# Side-chain changes in a minibinder against an HTH cro/C1-type domain-containing protein

The starting design was a 63-residue minibinder whose two helices lay against a mostly helical surface of the target, an HTH cro/C1-type domain-containing protein.

Target sequence: MAKELSNTQKKEWAKTLYLKENLTQQEIADRVGVSRITVNRWIAEGKWEEQKVGLTLTREEQVSNLYRQVAEINRKIAEKPEGERFASTTEADILGKLSAAIRKMETDVGIADIISVQTKFIEFLRPVDLDKAKELTQLSDAFIKSLL

Starting design: MTLEDLIEAFLEVMDAASEMFGLKKQLAAEGGDPLSEELRNKKAEFREKFEKFDEILDEVKKQ

Folding the sequences together gives this model.
Amino acid sequence: MAKELSNTQKKEWAKTLYLKENLTQQEIADRVGVSRITVNRWIAEGKWEEQKVGLTLTREEQVSNLYRQVAEINRKIAEKPEGERFASTTEADILGKLSAAIRKMETDVGIADIISVQTKFIEFLRPVDLDKAKELTQLSDAFIKSLL
Amino acid sequence: MTLEDLIEAFLEVMDAASEMFGLKKQLAAEGGDPLSEELRNKKAEFREKFEKFDEILDEVKKQ
Repeated sequence: MAKELSNTQKKEWAKTLYLKENLTQQEIADRVGVSRITVNRWIAEGKWEEQKVGLTLTREEQVSNLYRQVAEINRKIAEKPEGERFASTTEADILGKLSAAIRKMETDVGIADIISVQTKFIEFLRPVDLDKAKELTQLSDAFIKSLL
Repeated sequence: MTLEDLIEAFLEVMDAASEMFGLKKQLAAEGGDPLSEELRNKKAEFREKFEKFDEILDEVKKQ
């Protein structure tokens, strides 16, 4: 016995799509089977935009906490003896895992993408000019810290 | 594509990142909407520069 979803069930589905899937109002309307005007009205009535903002800020705080761990590892690298200020295999692995975790927690462009670009450039430089790669590693950490 | 082109692309990514995060901080401090059109545009600009950097890096590596 197949049942058409009630307006209440459609509204809950639309809310989930709005808060968690980052879809446009038209995309939500198409999936749920209502007009975009109805979706717009639901967003306003339920204050879904304010709820989405709150969820986004919570994710930003969690990402910030993961980045603090990245900063600690980079600081530890910078405190190494001169000529040894580069990531060990273990430190590089941890940085990679932290970057992946940050990316999973963000639904859009963020810190993990910046780390990815910096890491790609540093790894390109390493066989070309090791001293520059080491210098860029330290500068990259300072840059990330400046963004927080 | 040259190393100089790659450096320029890298700097463009860092510039876009600085602008994007500057706006994110401003909105958070002022209670603004982190889903604003302005921030969405800055994220799009960053993504564009990111993709350009990736393309140039791939081409430089082929040399």

All structures and binding effects described here were computed, not measured.

On the binder's first helix, Leu6 and Phe10 met target Phe121, Met14 and Ala17 met target Ile114 and Phe143, and Phe21 reached target Leu147. On the second, Phe46, Phe50, Phe53 and Leu57 ran along the target from Val109 to Phe124, and Asp54 formed a salt bridge with target Lys120.

Trial 1. Changing phenylalanine 10 to leucine and leucine 35 to tyrosine was predicted to be very harmful. The binder could no longer be placed reliably. Phe10 had rested against target Val117, Gln118, Phe121 and Leu136, whereas loop residue 35 had no steady contact, making the lost ring the likelier cause.

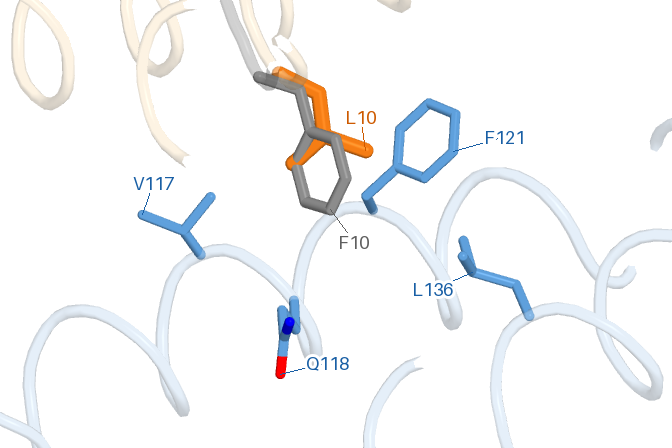
Phenylalanine 10 to leucine, with the old side chain gray, the new one orange, and target Val117, Gln118, Phe121 and Leu136 blue. Dashes in these pictures mark polar contacts in a single prediction; the text counts only contacts that most of the models share.

Trial 2. With leucine 35 changed to phenylalanine and phenylalanine 50 to threonine, the design was predicted to bind more tightly. Residue 35 still had no steady partner, while Thr50 kept target Val117 and left Asp113. A small polar group may suit that acidic neighbourhood better than a ring, though neither change was tested alone. Both were carried forward.

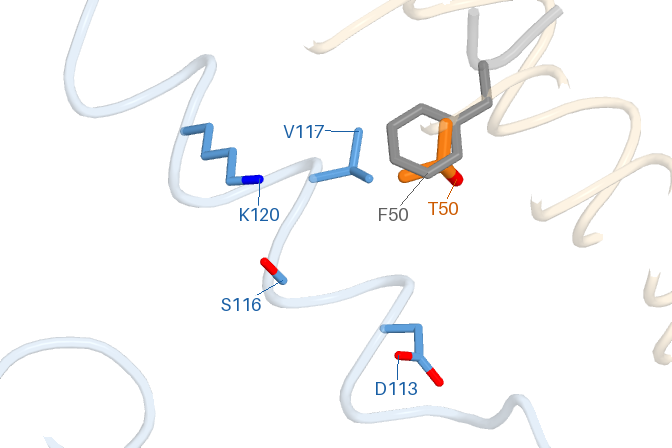
Phenylalanine 50 to threonine, beside target Asp113, Ser116, Val117 and Lys120.

Trial 3. Changing valine 13 to leucine, arginine 47 to tyrosine and lysine 61 to valine was predicted to be harmful relative to the best design so far. Leu13 kept target Val117, Val61 met target Phe124, and Tyr47 hydrogen-bonded to target Asp113. However, the binder shifted and residues 20, 43, 46 and 47 left target Val109, which may have outweighed the gains.

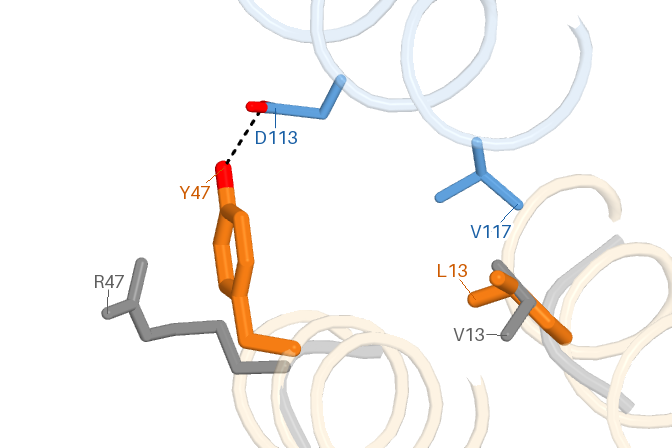
Arginine 47 to tyrosine and valine 13 to leucine, with target Asp113 and Val117.

Trial 4. After changing alanine 17 to isoleucine and arginine 47 to glutamine, the design was predicted to bind far more weakly. Both positions kept their partners, but binder Met14 and Phe46 lost target Ile114. The bulkier isoleucine may have wedged its neighbours away.

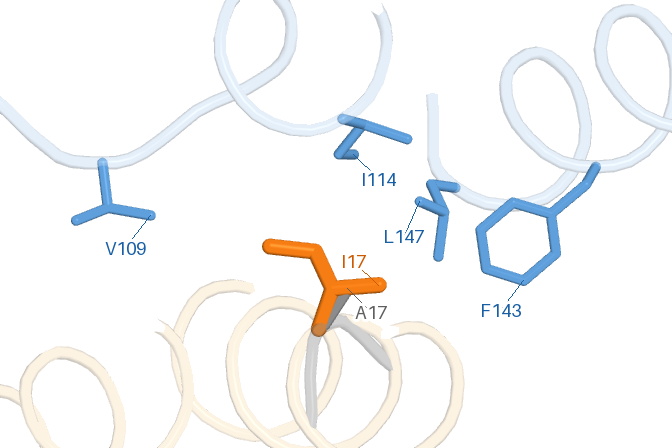
Alanine 17 to isoleucine, among target Val109, Ile114, Phe143 and Leu147.

Trial 5. Serine 18 to asparagine with phenylalanine 53 to isoleucine was predicted to be very harmful. Residue 18 remained at the fringe of the interface. In a shifted pose, Ile53 kept target Val117 but missed Phe121, suggesting that contact between the aromatic rings mattered.

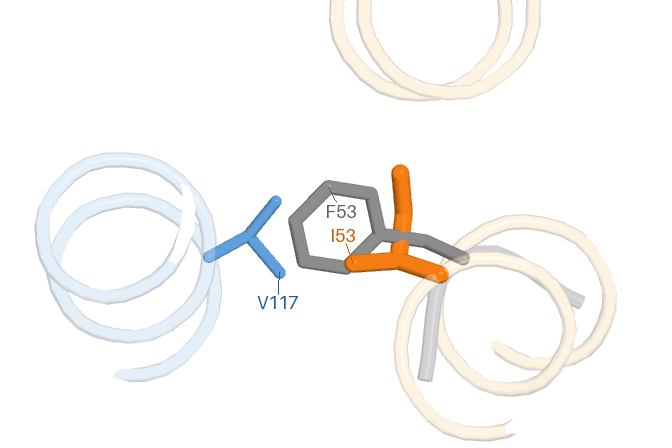
Phenylalanine 53 to isoleucine, beside target Val117.

Trial 6. Changing leucine 6 to histidine and phenylalanine 53 to tyrosine gave a design predicted to bind far more weakly. Both kept their partners, and Tyr53 added a hydrogen bond to the backbone of target Phe121, but the binder slid and lost packing on target Val109. Polar groups may be costly to bury against the target's phenylalanines.

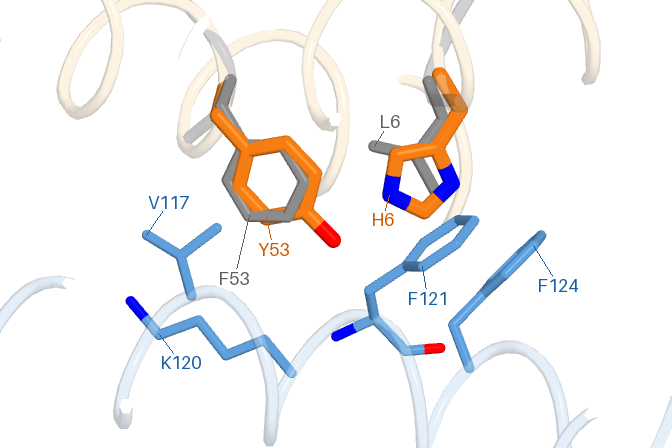
Phenylalanine 53 to tyrosine and leucine 6 to histidine, with target Val117, Lys120, Phe121 and Phe124.

Trial 7. Isoleucine 7 to glutamate with lysine 25 to glutamine was predicted to be harmless but was not kept. In an altered pose, Glu7 lay against target Phe121 and formed a salt bridge with target Lys132. Gln25 retained the hydrogen bond to target Leu147's backbone but left Leu148, so gains and losses may have cancelled.

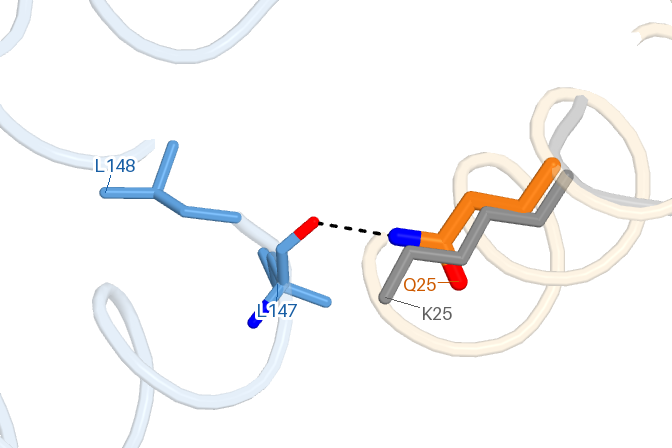
Lysine 25 to glutamine, near target Leu147 and Leu148.

Trial 8. With phenylalanine 10 changed to isoleucine and lysine 61 to proline, the design was predicted to bind more weakly. Ile10 held target Val117 and Phe121 but not Gln118, and binder Arg47 left target Val109. Isoleucine probably filled less of the site, and proline may have frayed the second helix's end.

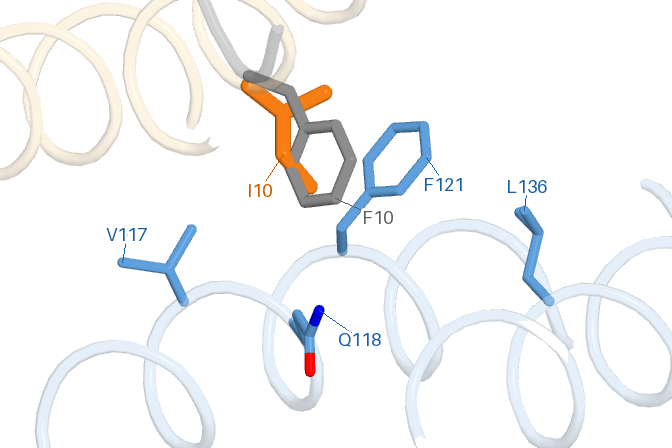
Phenylalanine 10 to isoleucine, among target Val117, Gln118, Phe121 and Leu136.

Trial 9. Changing lysine 25 to tyrosine, lysine 43 to isoleucine and phenylalanine 46 to lysine was predicted to be harmful. Tyr25 kept the backbone hydrogen bond, and Ile43 moved to target Glu106 as the binder shifted. Lys46 traded packing against target Val109 and Ile114 for a salt bridge with Asp113, apparently a poor exchange.

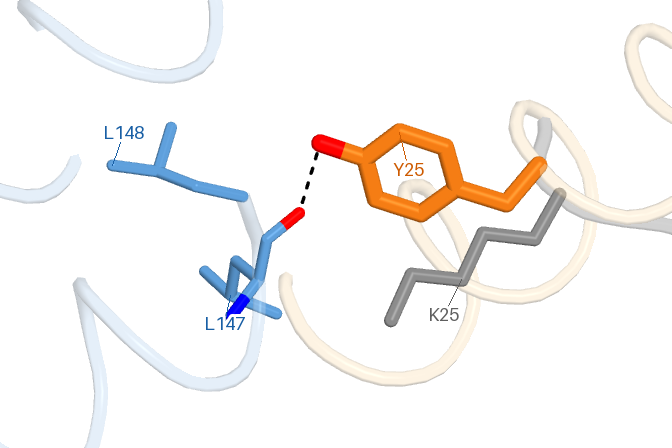
Lysine 25 to tyrosine, near target Leu147 and Leu148.

Trial 10. The design combining phenylalanine 10 to valine and phenylalanine 21 to leucine was predicted to bind far more weakly. Val10 retained only target Phe121, and Leu21 only target Leu147. The binder moved, and a new salt bridge from its Arg47 to target Glu60 seemingly could not replace the lost hydrophobic packing.

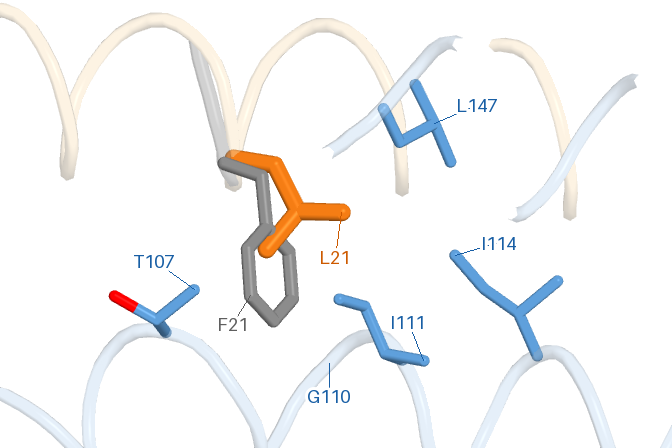
Phenylalanine 21 to leucine, with target Gly110, Ile111, Ile114 and Leu147.

Trial 11. Changing glutamate 51 to lysine, aspartate 54 to tyrosine and valine 60 to leucine was predicted to be about neutral and was not adopted. Tyr54 replaced the salt bridge to target Lys120 with packing and a hydrogen bond to target Ser116, perhaps an even trade. In the shifted pose, Lys51 only grazed target Val53, and Leu60 stayed on target Phe124.

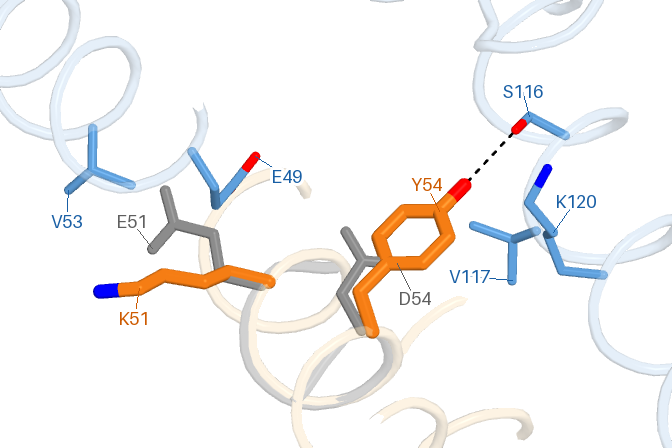
Aspartate 54 to tyrosine and glutamate 51 to lysine, with target Val53, Ser116, Val117 and Lys120.

Trial 12. Lysine 43 to methionine with arginine 47 to isoleucine was predicted to be harmless, leaving the best design so far in place. Both residues lost target Val109, as did binder Met20. Those contacts therefore looked dispensable, and their loss alone is unlikely to explain trials 3 and 6.

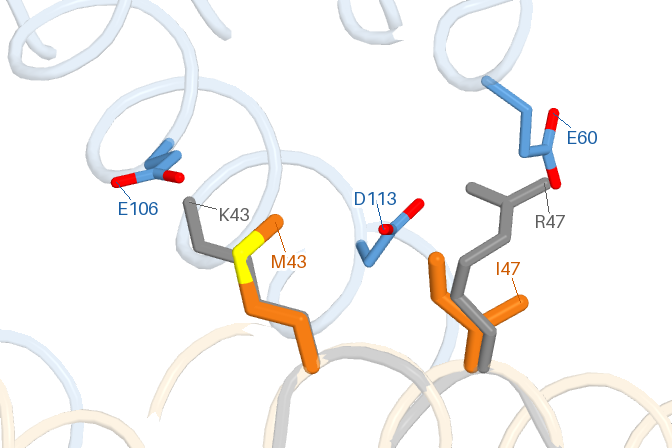
Lysine 43 to methionine and arginine 47 to isoleucine, with target Glu60, Glu106 and Asp113.

Trial 13. With methionine 20 changed to phenylalanine, phenylalanine 46 to histidine and arginine 47 to tyrosine, the design was predicted to bind more weakly. The binder moved, Phe20 found no steady partner, and His46 only brushed target Asp113 and Ile114. Tyr47 again hydrogen-bonded to target Asp113, apparently without repaying the lost packing.

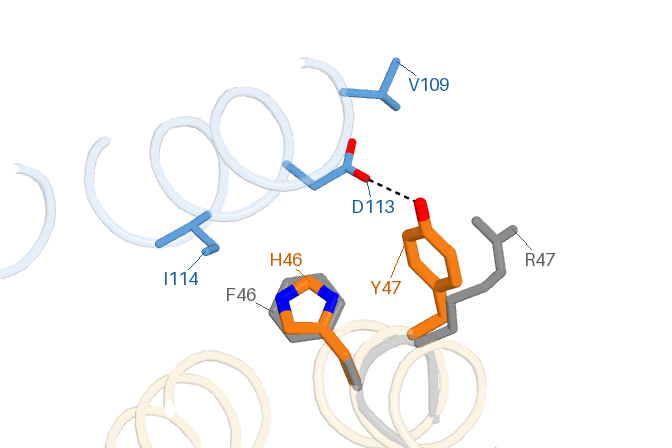
Arginine 47 to tyrosine and phenylalanine 46 to histidine, with target Val109, Asp113 and Ile114.

Trial 14. Phenylalanine 10 to glutamine with valine 60 to isoleucine was predicted to be very harmful. No dependable pose emerged. Since position 60 had accepted leucine in trial 11, the likelier cause was a polar amide in Phe10's largely hydrophobic site.

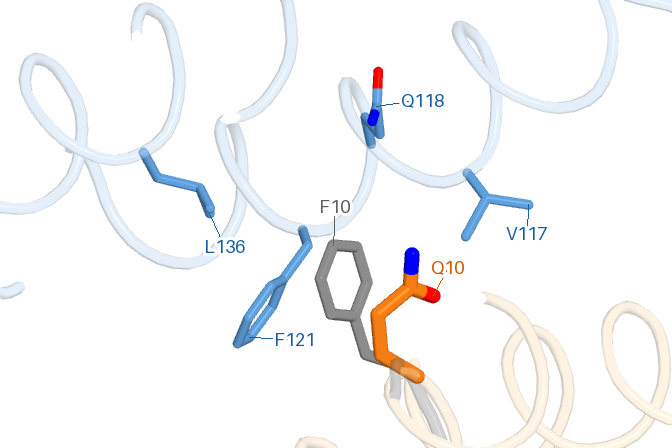
Phenylalanine 10 to glutamine, laid onto the earlier pose beside target Val117, Gln118, Phe121 and Leu136.

Trial 15. Changing phenylalanine 53 to leucine and leucine 57 to tryptophan gave a design predicted to bind far more weakly. Its placement was too uncertain to assign contacts. The original pair had covered target Val117, Lys120, Phe121 and Phe124, and shrinking one while enlarging the other may have spoiled that fit.

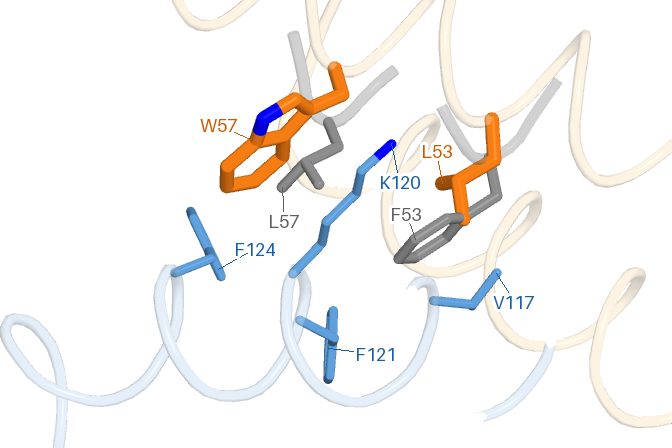
Leucine 57 to tryptophan and phenylalanine 53 to leucine, with target Val117, Lys120, Phe121 and Phe124.

Trial 16. Together, phenylalanine 21 to glutamine, phenylalanine 46 to leucine and arginine 47 to lysine were predicted to be very harmful. Gln21 hydrogen-bonded to target Leu147's backbone, but Leu46 made only glancing contact and Lys47 had no steady partner. In the new pose neither 21 nor 46 covered target Ile114, a plausible reason for the drop.

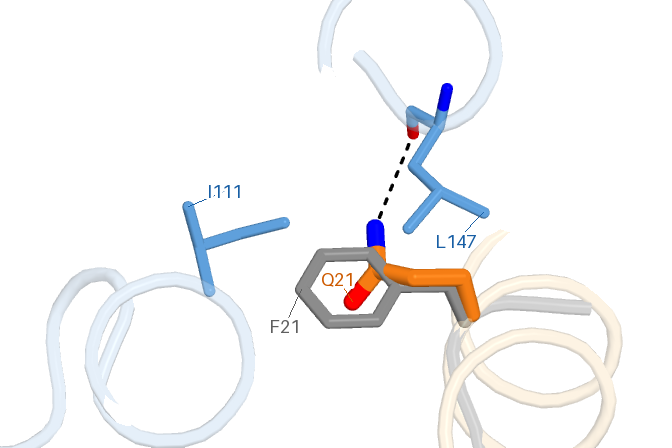
Phenylalanine 21 to glutamine, near target Ile111 and Leu147.

Trial 17. With leucine 6 changed to isoleucine, lysine 43 to leucine and phenylalanine 46 to valine, the design was predicted to bind more weakly. Ile6 and Leu43 kept the old partners, but Val46 merely skimmed target Asp113. The binder shifted and its Phe21 left target Ile114, again suggesting that position 46 needed its ring.

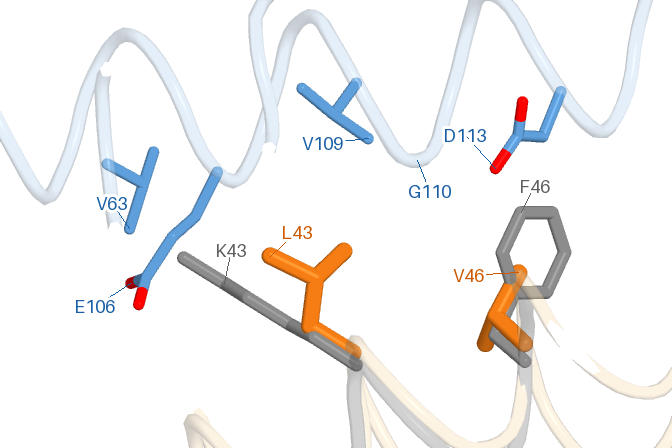
Lysine 43 to leucine and phenylalanine 46 to valine, with target Glu106, Val109, Gly110 and Asp113.

Trial 18. Phenylalanine 10 to leucine with lysine 25 to tryptophan was predicted to be very harmful. Trp25 gained target Arg103 and Thr107, but Leu10 held only target Phe121, and binder Met14 and Ala17 lost contacts as the pose changed. Extra packing at the edge seemed no substitute for a filled centre.

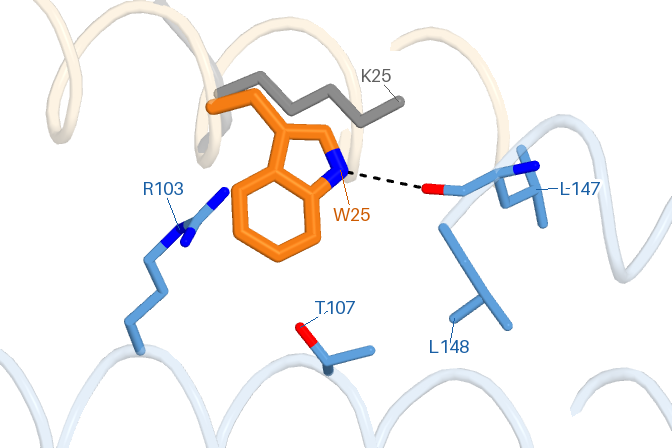
Lysine 25 to tryptophan, with target Arg103, Thr107, Leu147 and Leu148.

Trial 19. Changing isoleucine 7 to phenylalanine, phenylalanine 21 to isoleucine and valine 60 to leucine gave a design predicted to bind more tightly. Phe7 settled against target Phe121, which Ile7 had hardly reached, and binder Leu3 gained target Leu125. Ile21 gave up target Gly110 and Ile111 but kept Ile114 and Leu147, while Leu60 held target Phe124. Added aromatic packing may have helped, but no change was isolated. All three were kept.

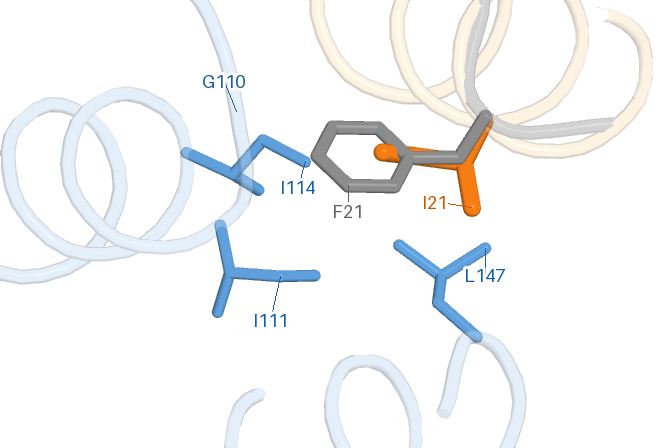
Phenylalanine 21 to isoleucine, with target Gly110, Ile111, Ile114 and Leu147.

The best design overall came from trial 19 and carried Phe7, Ile21, Phe35, Thr50 and Leu60. It was predicted to bind far more tightly than the start, with a confidently modelled interface.

Final design: MTLEDLFEAFLEVMDAASEMIGLKKQLAAEGGDPFSEELRNKKAEFREKTEKFDEILDELKKQ

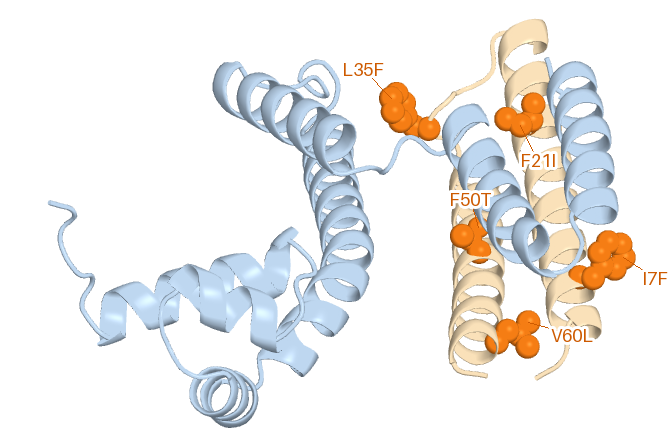
The final complex, with the target pale blue, the binder pale orange and side chains differing from the start as orange spheres.

The predictions favored a binder covering the target's hydrophobic stretch of Ile114, Val117, Phe121 and Phe124. Phenylalanines at binder positions 10, 46 and 53 appeared to carry the interface: every design replacing one fared worse, though always alongside other changes. Around them, the predictions favored a small residue at 17, a hydrophobic one at 21 that reached target Ile114 (phenylalanine or isoleucine), and aliphatic side chains at 6, 57 and 60. Phenylalanine at 7 and threonine at 50 each belonged to a helpful combination, while positions 25, 43, 47, 51 and 54 tolerated some variation.

The predictions argued against shrinking the central rings or making them polar, crowding position 17, and giving up central packing for hydrogen bonds or salt bridges at the rim.